The target is the tail terminator from Methyloversatilis.

Target sequence: MSRARIRKLFESRLKNWADSETPAVPIAWENTNFDPPKGQPWMRCTLIPADTESEYVEGADRRYVGVLALNLFVPRGQGAGPAEAIVAELEALFPANLTLTDSGFTVRTTTPLSAGRADPEPDVFGVPMSLRYYAQT

Starting binder: DDRYADLSEFELRQQIQTLELALRLLAEEAEESDDDEDELEAYREEWEALQEQLQEIEEAYREARRRRRAQQ

The predicted pose of the binder on its target:
Amino acid sequence: MSRARIRKLFESRLKNWADSETPAVPIAWENTNFDPPKGQPWMRCTLIPADTESEYVEGADRRYVGVLALNLFVPRGQGAGPAEAIVAELEALFPANLTLTDSGFTVRTTTPLSAGRADPEPDVFGVPMSLRYYAQT
Amino acid sequence: DDRYADLSEFELRQQIQTLELALRLLAEEAEESDDDEDELEAYREEWEALQEQLQEIEEAYREARRRRRAQQ
Repeated sequence: MSRARIRKLFESRLKNWADSETPAVPIAWENTNFDPPKGQPWMRCTLIPADTESEYVEGADRRYVGVLALNLFVPRGQGAGPAEAIVAELEALFPANLTLTDSGFTVRTTTPLSAGRADPEPDVFGVPMSLRYYAQT
Repeated sequence: DDRYADLSEFELRQQIQTLELALRLLAEEAEESDDDEDELEAYREEWEALQEQLQEIEEAYREARRRRRAQQ
């Protein structure tokens, strides 16, 4: 299924980045059990398809569009710098017109990853981020 | 549905913000589009799908807030 391939391509790229960080950045993937860590940054990753229901009709060349949503959560008390550094790395990881390919299937980002306004809570600092993607078979 | 069942009130608010950002970017792209009727229809369909998702998340968020306030 093309949605599963889209998900795998984005999640693999993000996971490789997260695992290479020091310390590694834990990620809450969709529909998995996840215990948010204490005292360190972590993220939630969500793929939000926005293509039509005709995707359930198998076999035809299809246009796939949607959003990759990333939510960064950072402990408060260390200023804005740690969150800003992670956001900058993620923006560089997901520029506009990035192409990801799996055996001839290609997904392209149509916007760069863009960060919204930081959203503070007493203990946690949240940063919403999103990009739009496109794939066609 | 199950996508939002385990999210906290704060996480739901964050999801709303990611979708609002995506909708804003989509609208800007559609405004700059040069007119292909099929392309404009595709933008509209995408916008409607994202709006439906946003409405679902907003309802989940309001319910979470209502529950928290009832416990105070």

All structures and outcomes here are computed predictions, not experimental measurements.

## F10L and Q17E

On the binder's first helix, F10 lies against the target's F73, D119, E121, V124 and G126, and Q17 hydrogen-bonds to D119. Do F10L and Q17E together help, hurt or make no difference?

They hurt predicted binding. Leucine keeps only F73 and E121, and glutamate loses the hydrogen bond. Thinner packing or a negative charge near acidic D119 could be responsible.

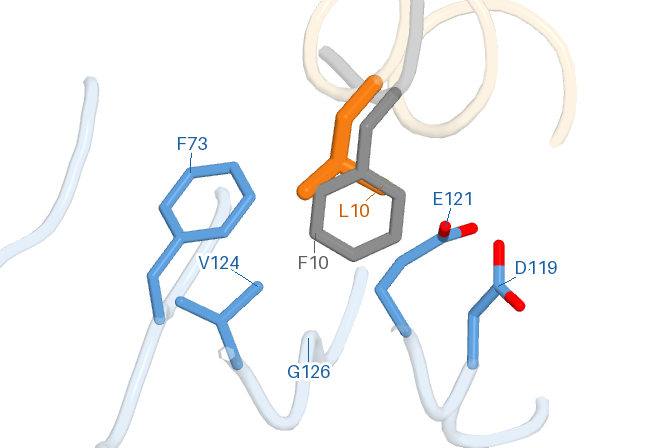
F10L beside target F73, D119, E121, V124 and G126, with the old side chain gray, the new one orange and target residues blue. Each close-up shows one of several predicted models, with close polar atoms joined by dashes; a bond that most other predictions lack is treated as absent in the text.

## L21H and E29R

Further along that helix, L21 touches the target's S114 and A115, and E29 forms a salt bridge with R132. Where should L21H with E29R rank against the starting design?

Below it, in predicted binding. Histidine hydrogen-bonds to target S114, and arginine to the T110 backbone, but the salt bridge disappears. Placing a positive charge near R132 may outweigh those gains.

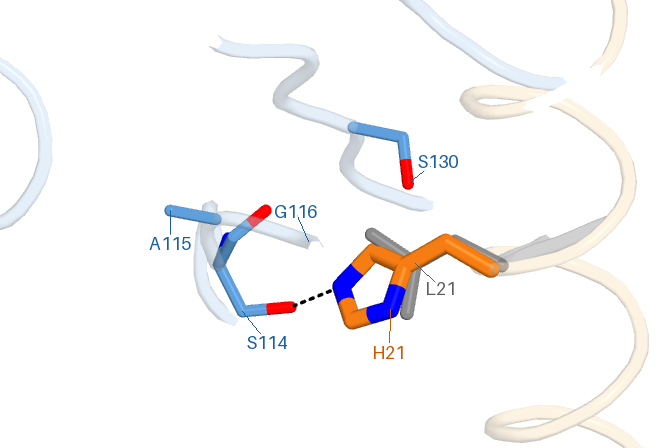
L21H with target S114, A115, G116 and S130.

## L19A

The binder's L19, in the first helix, rests on the target's I48. Does L19A gain or lose affinity?

It loses a great deal of predicted affinity, and no reliable bound arrangement emerges. Leucine may support the binder's own fold as well as covering I48, so the contact alone need not explain this.

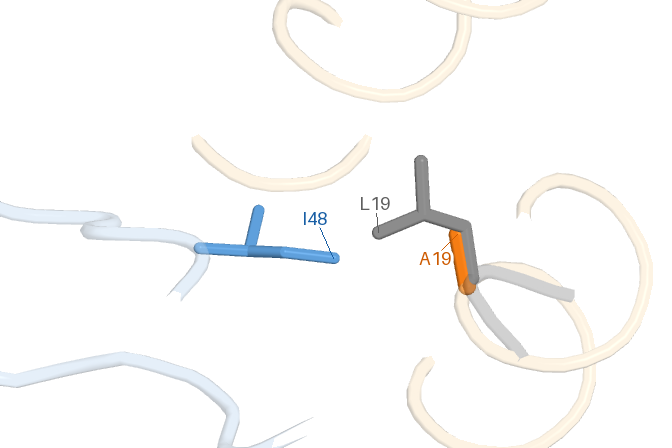
L19A with target I48.

## E46D and A49M

On the second helix, E46 touches the target's V65 and pairs with R132, while A49 meets A50. Is binding preserved with E46D and A49M?

No, it is predicted to weaken. Aspartate keeps its predecessor's partners and adds a salt bridge to target R63, and methionine still meets A50. These contacts leave the decline unexplained.

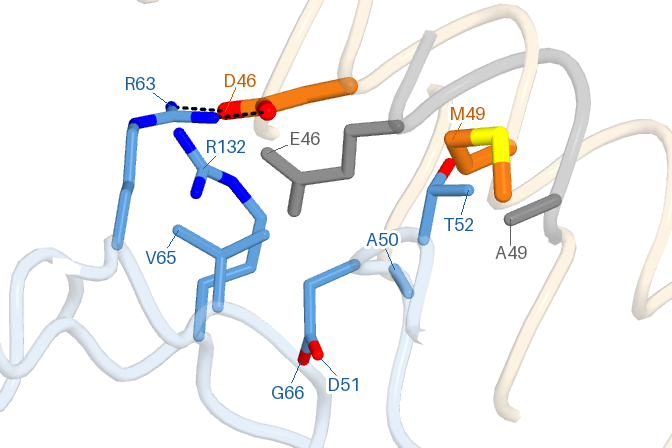
E46D and A49M with target A50, D51, T52, R63, V65, G66 and R132.

## L7W

L7, in the loop before the binder's first helix, leans on the target's R44. Is L7W helpful, harmful or neutral?

Very helpful, by prediction, and it becomes the best design so far. Tryptophan also lies against R44, and binder E11 now packs there too. A broad aromatic ring plausibly suits arginine's flat, charged end.

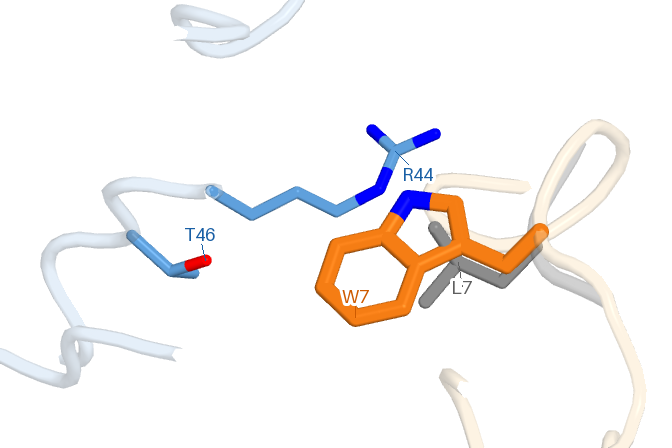
L7W with target R44 and T46.

## Q14L, Q15N, Q17Y and E46N

The binder's Q14 touches target F73 and G126, Q15 and Q17 hydrogen-bond to N71 and D119 respectively, and E46 pairs with R132. How does a candidate with Q14L, Q15N, Q17Y and E46N rank against the best design so far?

Far below it in the prediction. Leucine widens its packing, but both hydrogen bonds and the salt bridge vanish. Their combined loss may be the cost, though no single mutation can be blamed.

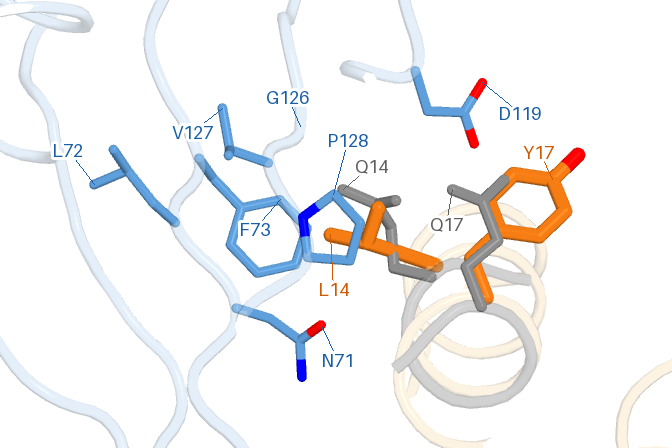
Q14L and Q17Y with target N71, L72, F73, D119, G126, V127 and P128.

## T18N and Q53H

Midway along the first helix, T18 touches the target's A69 and S130 and hydrogen-bonds to N71. On the second, Q53 meets I48. Do T18N and Q53H raise or lower affinity?

They raise predicted affinity, and both are carried forward. Asparagine hydrogen-bonds to the backbone of target L70 and M129, while histidine stays on I48. A small amide seems well suited to those strands, although either mutation could contribute.

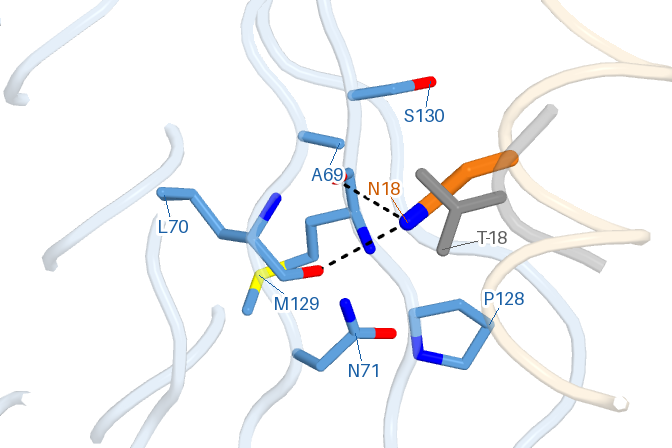
T18N with target A69, L70, N71, P128, M129 and S130.

## F10H

The binder's F10 still spans the target's F73, D119, E121, V124 and G126. Does binding survive F10H?

Yes, predicted binding is essentially preserved, and F10 stays. Histidine gives up V124 and G126 but hydrogen-bonds to the D119 backbone, perhaps trading packing for a polar contact.

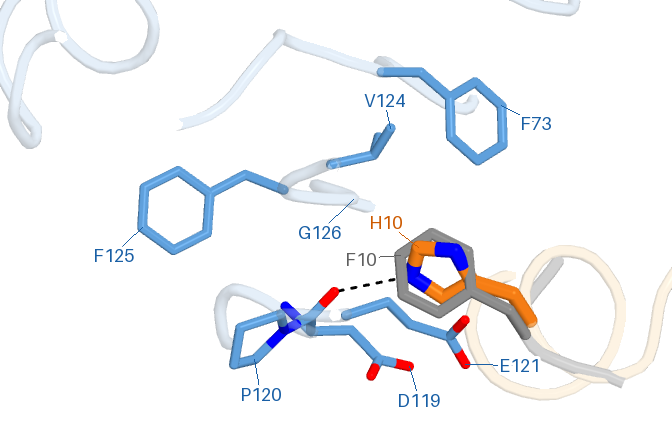
F10H with target F73, D119, P120, E121, V124, F125 and G126.

## N18Y

The binder's N18 now holds the backbone of target L70 and M129. Does N18Y help, hurt or change nothing?

It hurts badly in the model. Tyrosine touches target I48, A69 and S130, but the backbone bonds go and the binder shifts, separating its Q15 from target N71. The ring is probably too bulky to sit where asparagine does.

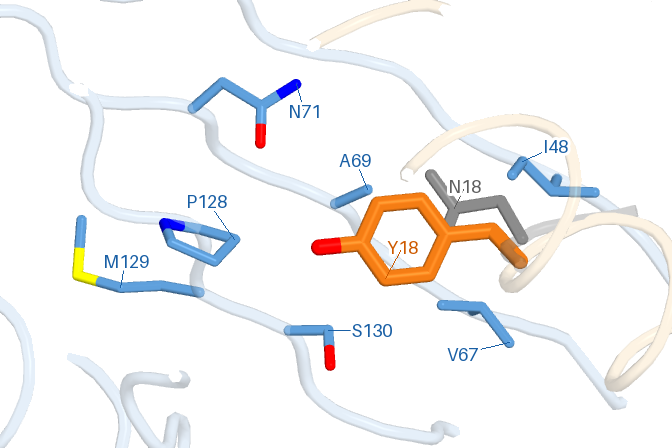
N18Y with target I48, V67, A69, N71, P128, M129 and S130, the old binder overlaid on the new pose.

## R3K

In the binder's opening loop, R3 forms a salt bridge with the target's E30. Where does R3K stand against the best design so far?

Far below it in predicted binding. Lysine keeps the charge but finds no lasting partner, and binder Q15 and Q17 lose hydrogen bonds. Arginine's reach and forked tip may matter, though the contacts only partly explain so large a drop.

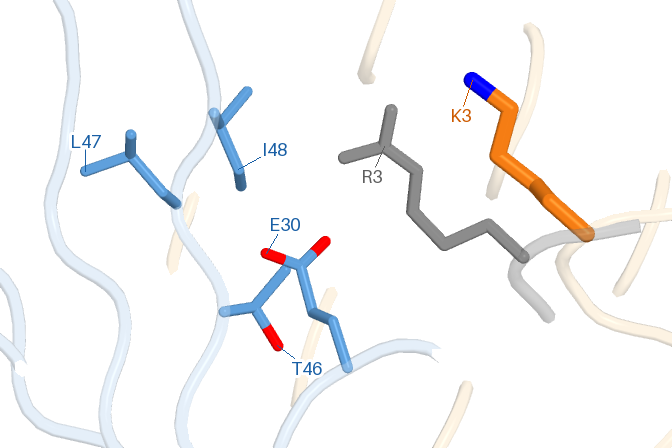
R3K with target E30, T46, L47 and I48.

## Q14V, A42D, E46V and A49T

The binder's Q14 touches target G126 and P128. On the second helix, A42 grazes E55 and R63, E46 meets V65 and pairs with R132, and A49 meets A50. Is affinity gained or lost with Q14V, A42D, E46V and A49T?

Predicted affinity is gained, and all four join the best design so far. V14 adds target N71 and F73, D42 forms a salt bridge with R63, V46 covers A50 and V65, and T49 stays on A50. Closer packing and the new charge pair may together outweigh the lost bridge to R132.

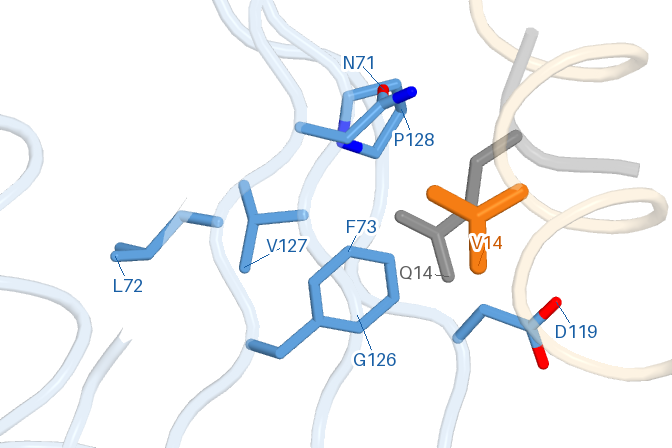
Q14V with target N71, L72, F73, D119, G126, V127 and P128.

## W7L, R13K, E45A and T49V

The binder's W7 lies on target R44, R13 pairs with D119 and E121, E45 brushes A50 and V65, and T49 touches A50. Is binding maintained with W7L, R13K, E45A and T49V?

Yes, it is predicted to be about the same, and none is adopted. Leucine keeps R44, lysine keeps only D119, alanine reaches T52, and valine adds I48. Gains elsewhere, including a salt bridge from binder D38 to target R63, may offset losing tryptophan, or the ring may matter less by now.

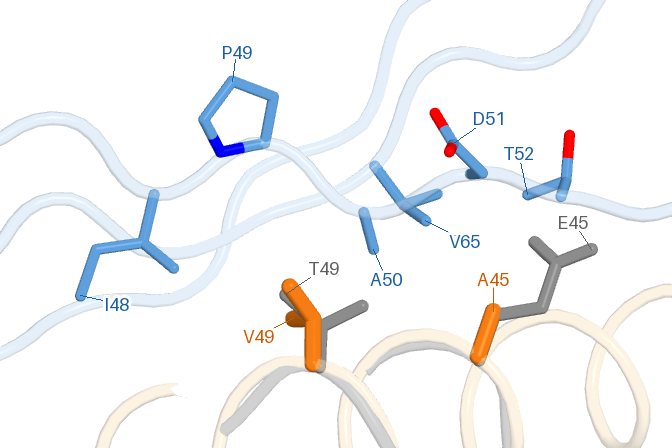
T49V and E45A with target I48, P49, A50, D51, T52 and V65.

## R13K and Q17K

The binder's R13 bridges to target D119 and E121, and Q17 hydrogen-bonds to D119. Are R13K and Q17K a help, a hindrance or neutral?

Neutral, by prediction, so neither is kept. K13 retains the D119 salt bridge, while K17 merely rests against D119. Extra positive charge near this acidic patch may compensate for the lost bonds.

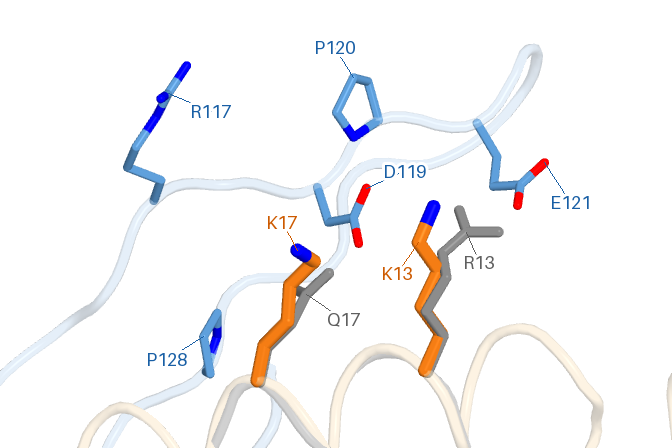
Q17K and R13K with target R117, D119, P120, E121 and P128.

## E11D, N18Y, A22L and D38K

The binder's E11 pairs with target R44 and touches W42 and F73, and N18 bonds to L70, N71 and M129. A22 skims V67 and S130, and D38, on the second helix, meets R63. How do E11D, N18Y, A22L and D38K together rank against the best design so far?

Far below it in the model. Aspartate loses W42, leucine only grazes S130, and lysine brings a like charge to R63. Tyrosine bonds to S114 and S130 instead of asparagine's partners. Since N18Y alone is predicted to be very costly, it is the likeliest cause.

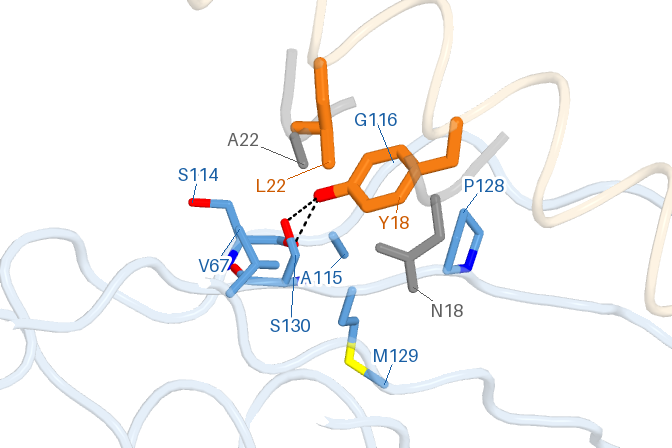
N18Y and A22L with target V67, S114, A115, G116, P128, M129 and S130.

## Q15T, E29K, E45Q and L50V

The binder's Q15 hydrogen-bonds to target N71, E29 pairs with R132, E45 brushes A50 and V65, and L50 covers I48 and V67. Do Q15T, E29K, E45Q and L50V increase or decrease affinity?

They decrease predicted affinity. Threonine keeps the N71 bond and glutamine reaches T52, but lysine loses R132 and valine scarcely reaches V67. Charge reversal and reduced hydrophobic cover are both plausible causes.

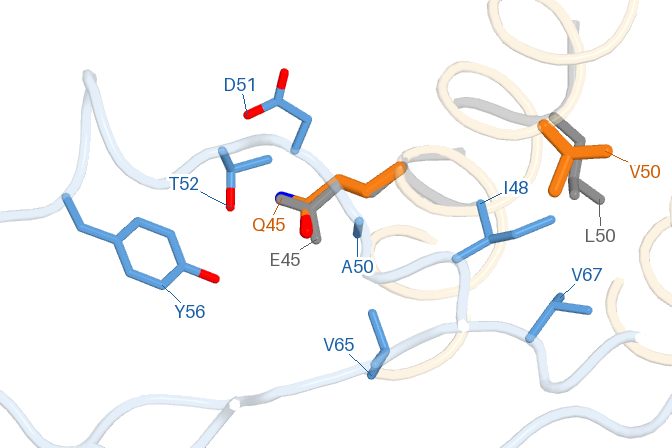
E45Q and L50V with target I48, A50, D51, T52, Y56, V65 and V67.

## L50K

L50, on the binder's second helix, sits against the target's I48 and V67. Is binding retained with L50K?

No, predicted binding falls sharply. The binder docks differently, with lysine hydrogen-bonding to the backbone of target P49. Burying a charge against those hydrophobic side chains is probably too costly.

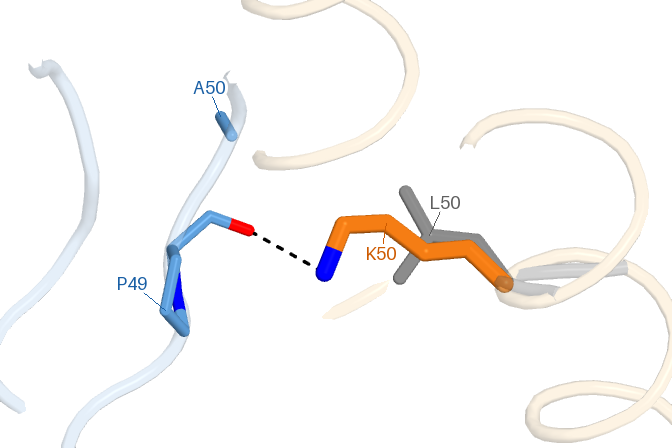
L50K with target P49 and A50, the old binder overlaid on the new pose.

## E29N, D38A, Y43M and E45T

The binder's E29 touches target T111 and pairs with R132, D38 meets R63, Y43 lies on R132, and E45 brushes A50 and V65. Do E29N, D38A, Y43M and E45T help, hurt or leave things unchanged?

Predicted binding hardly changes, and none is adopted. Asparagine and alanine make only faint contact, methionine keeps R132, and threonine settles on A50. The salt bridge at position 29 appears dispensable here, perhaps because binder L26 now also touches R132.

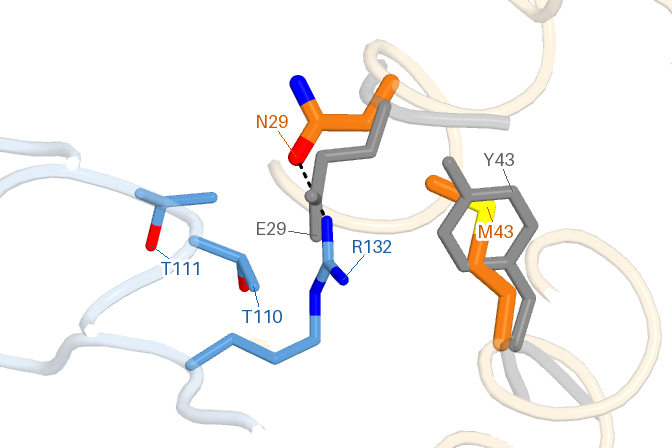
E29N and Y43M with target T110, T111 and R132.

## F10M, L21R, Y43D and E45L

The binder's F10 fills the patch around target F73, L21 touches A115 and S130, Y43 meets R132, and E45 brushes A50 and V65. Where does a candidate with F10M, L21R, Y43D and E45L rank against the best design so far?

About level in the prediction, so it is not adopted. Methionine keeps F73, E121 and V124, aspartate loses contact, and leucine rests on A50. Arginine hydrogen-bonds to S114 and the A115 backbone, possibly balancing the lost packing.

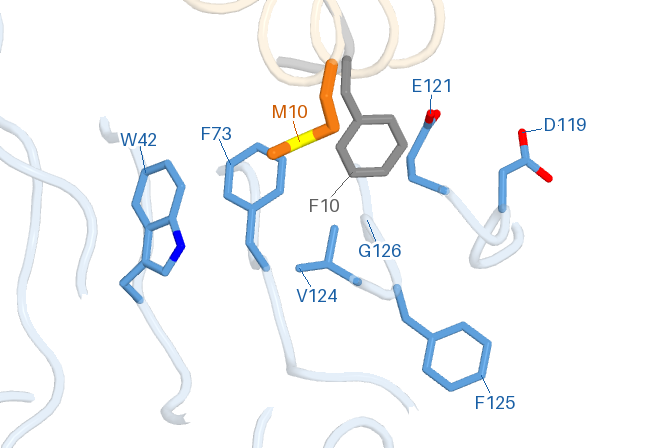
F10M with target W42, F73, D119, E121, V124, F125 and G126.

## What the target wants

The best design overall carries L7W, Q14V, T18N, A42D, E46V, A49T and Q53H, and is predicted to bind far better than the start.

Final binder: DDRYADWSEFELRVQIQNLELALRLLAEEAEESDDDEDELEDYREVWETLQEHLQEIEEAYREARRRRRAQQ

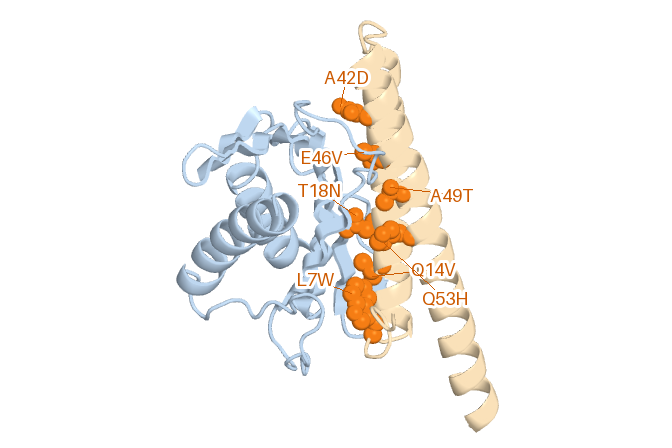
The final complex, with the target pale blue, the binder pale orange and side chains that differ from the start as orange spheres.

Along the binder's opening loop and first helix, the predictions favor arginine at 3 for target E30 and tryptophan at 7 against R44, although leucine there is tolerated in one combination. Position 10 accepts phenylalanine or histidine beside target F73, and arginine or lysine at 13 suits D119 and E121. At the center, they favor asparagine at 18, bonding to the target's backbone, with leucine kept at 19.

On the second helix, they favor leucine at 50 over target I48 and V67, and aspartate at 42 facing R63. That aspartate and the valines at 14 and 46 are supported only within a group of mutations.

The predictions argue most strongly against tyrosine at 18, alanine at 19, and lysine at 3 or 50. A positive charge at 29, near target R132, also looks unfavorable, though it is only tried alongside other mutations.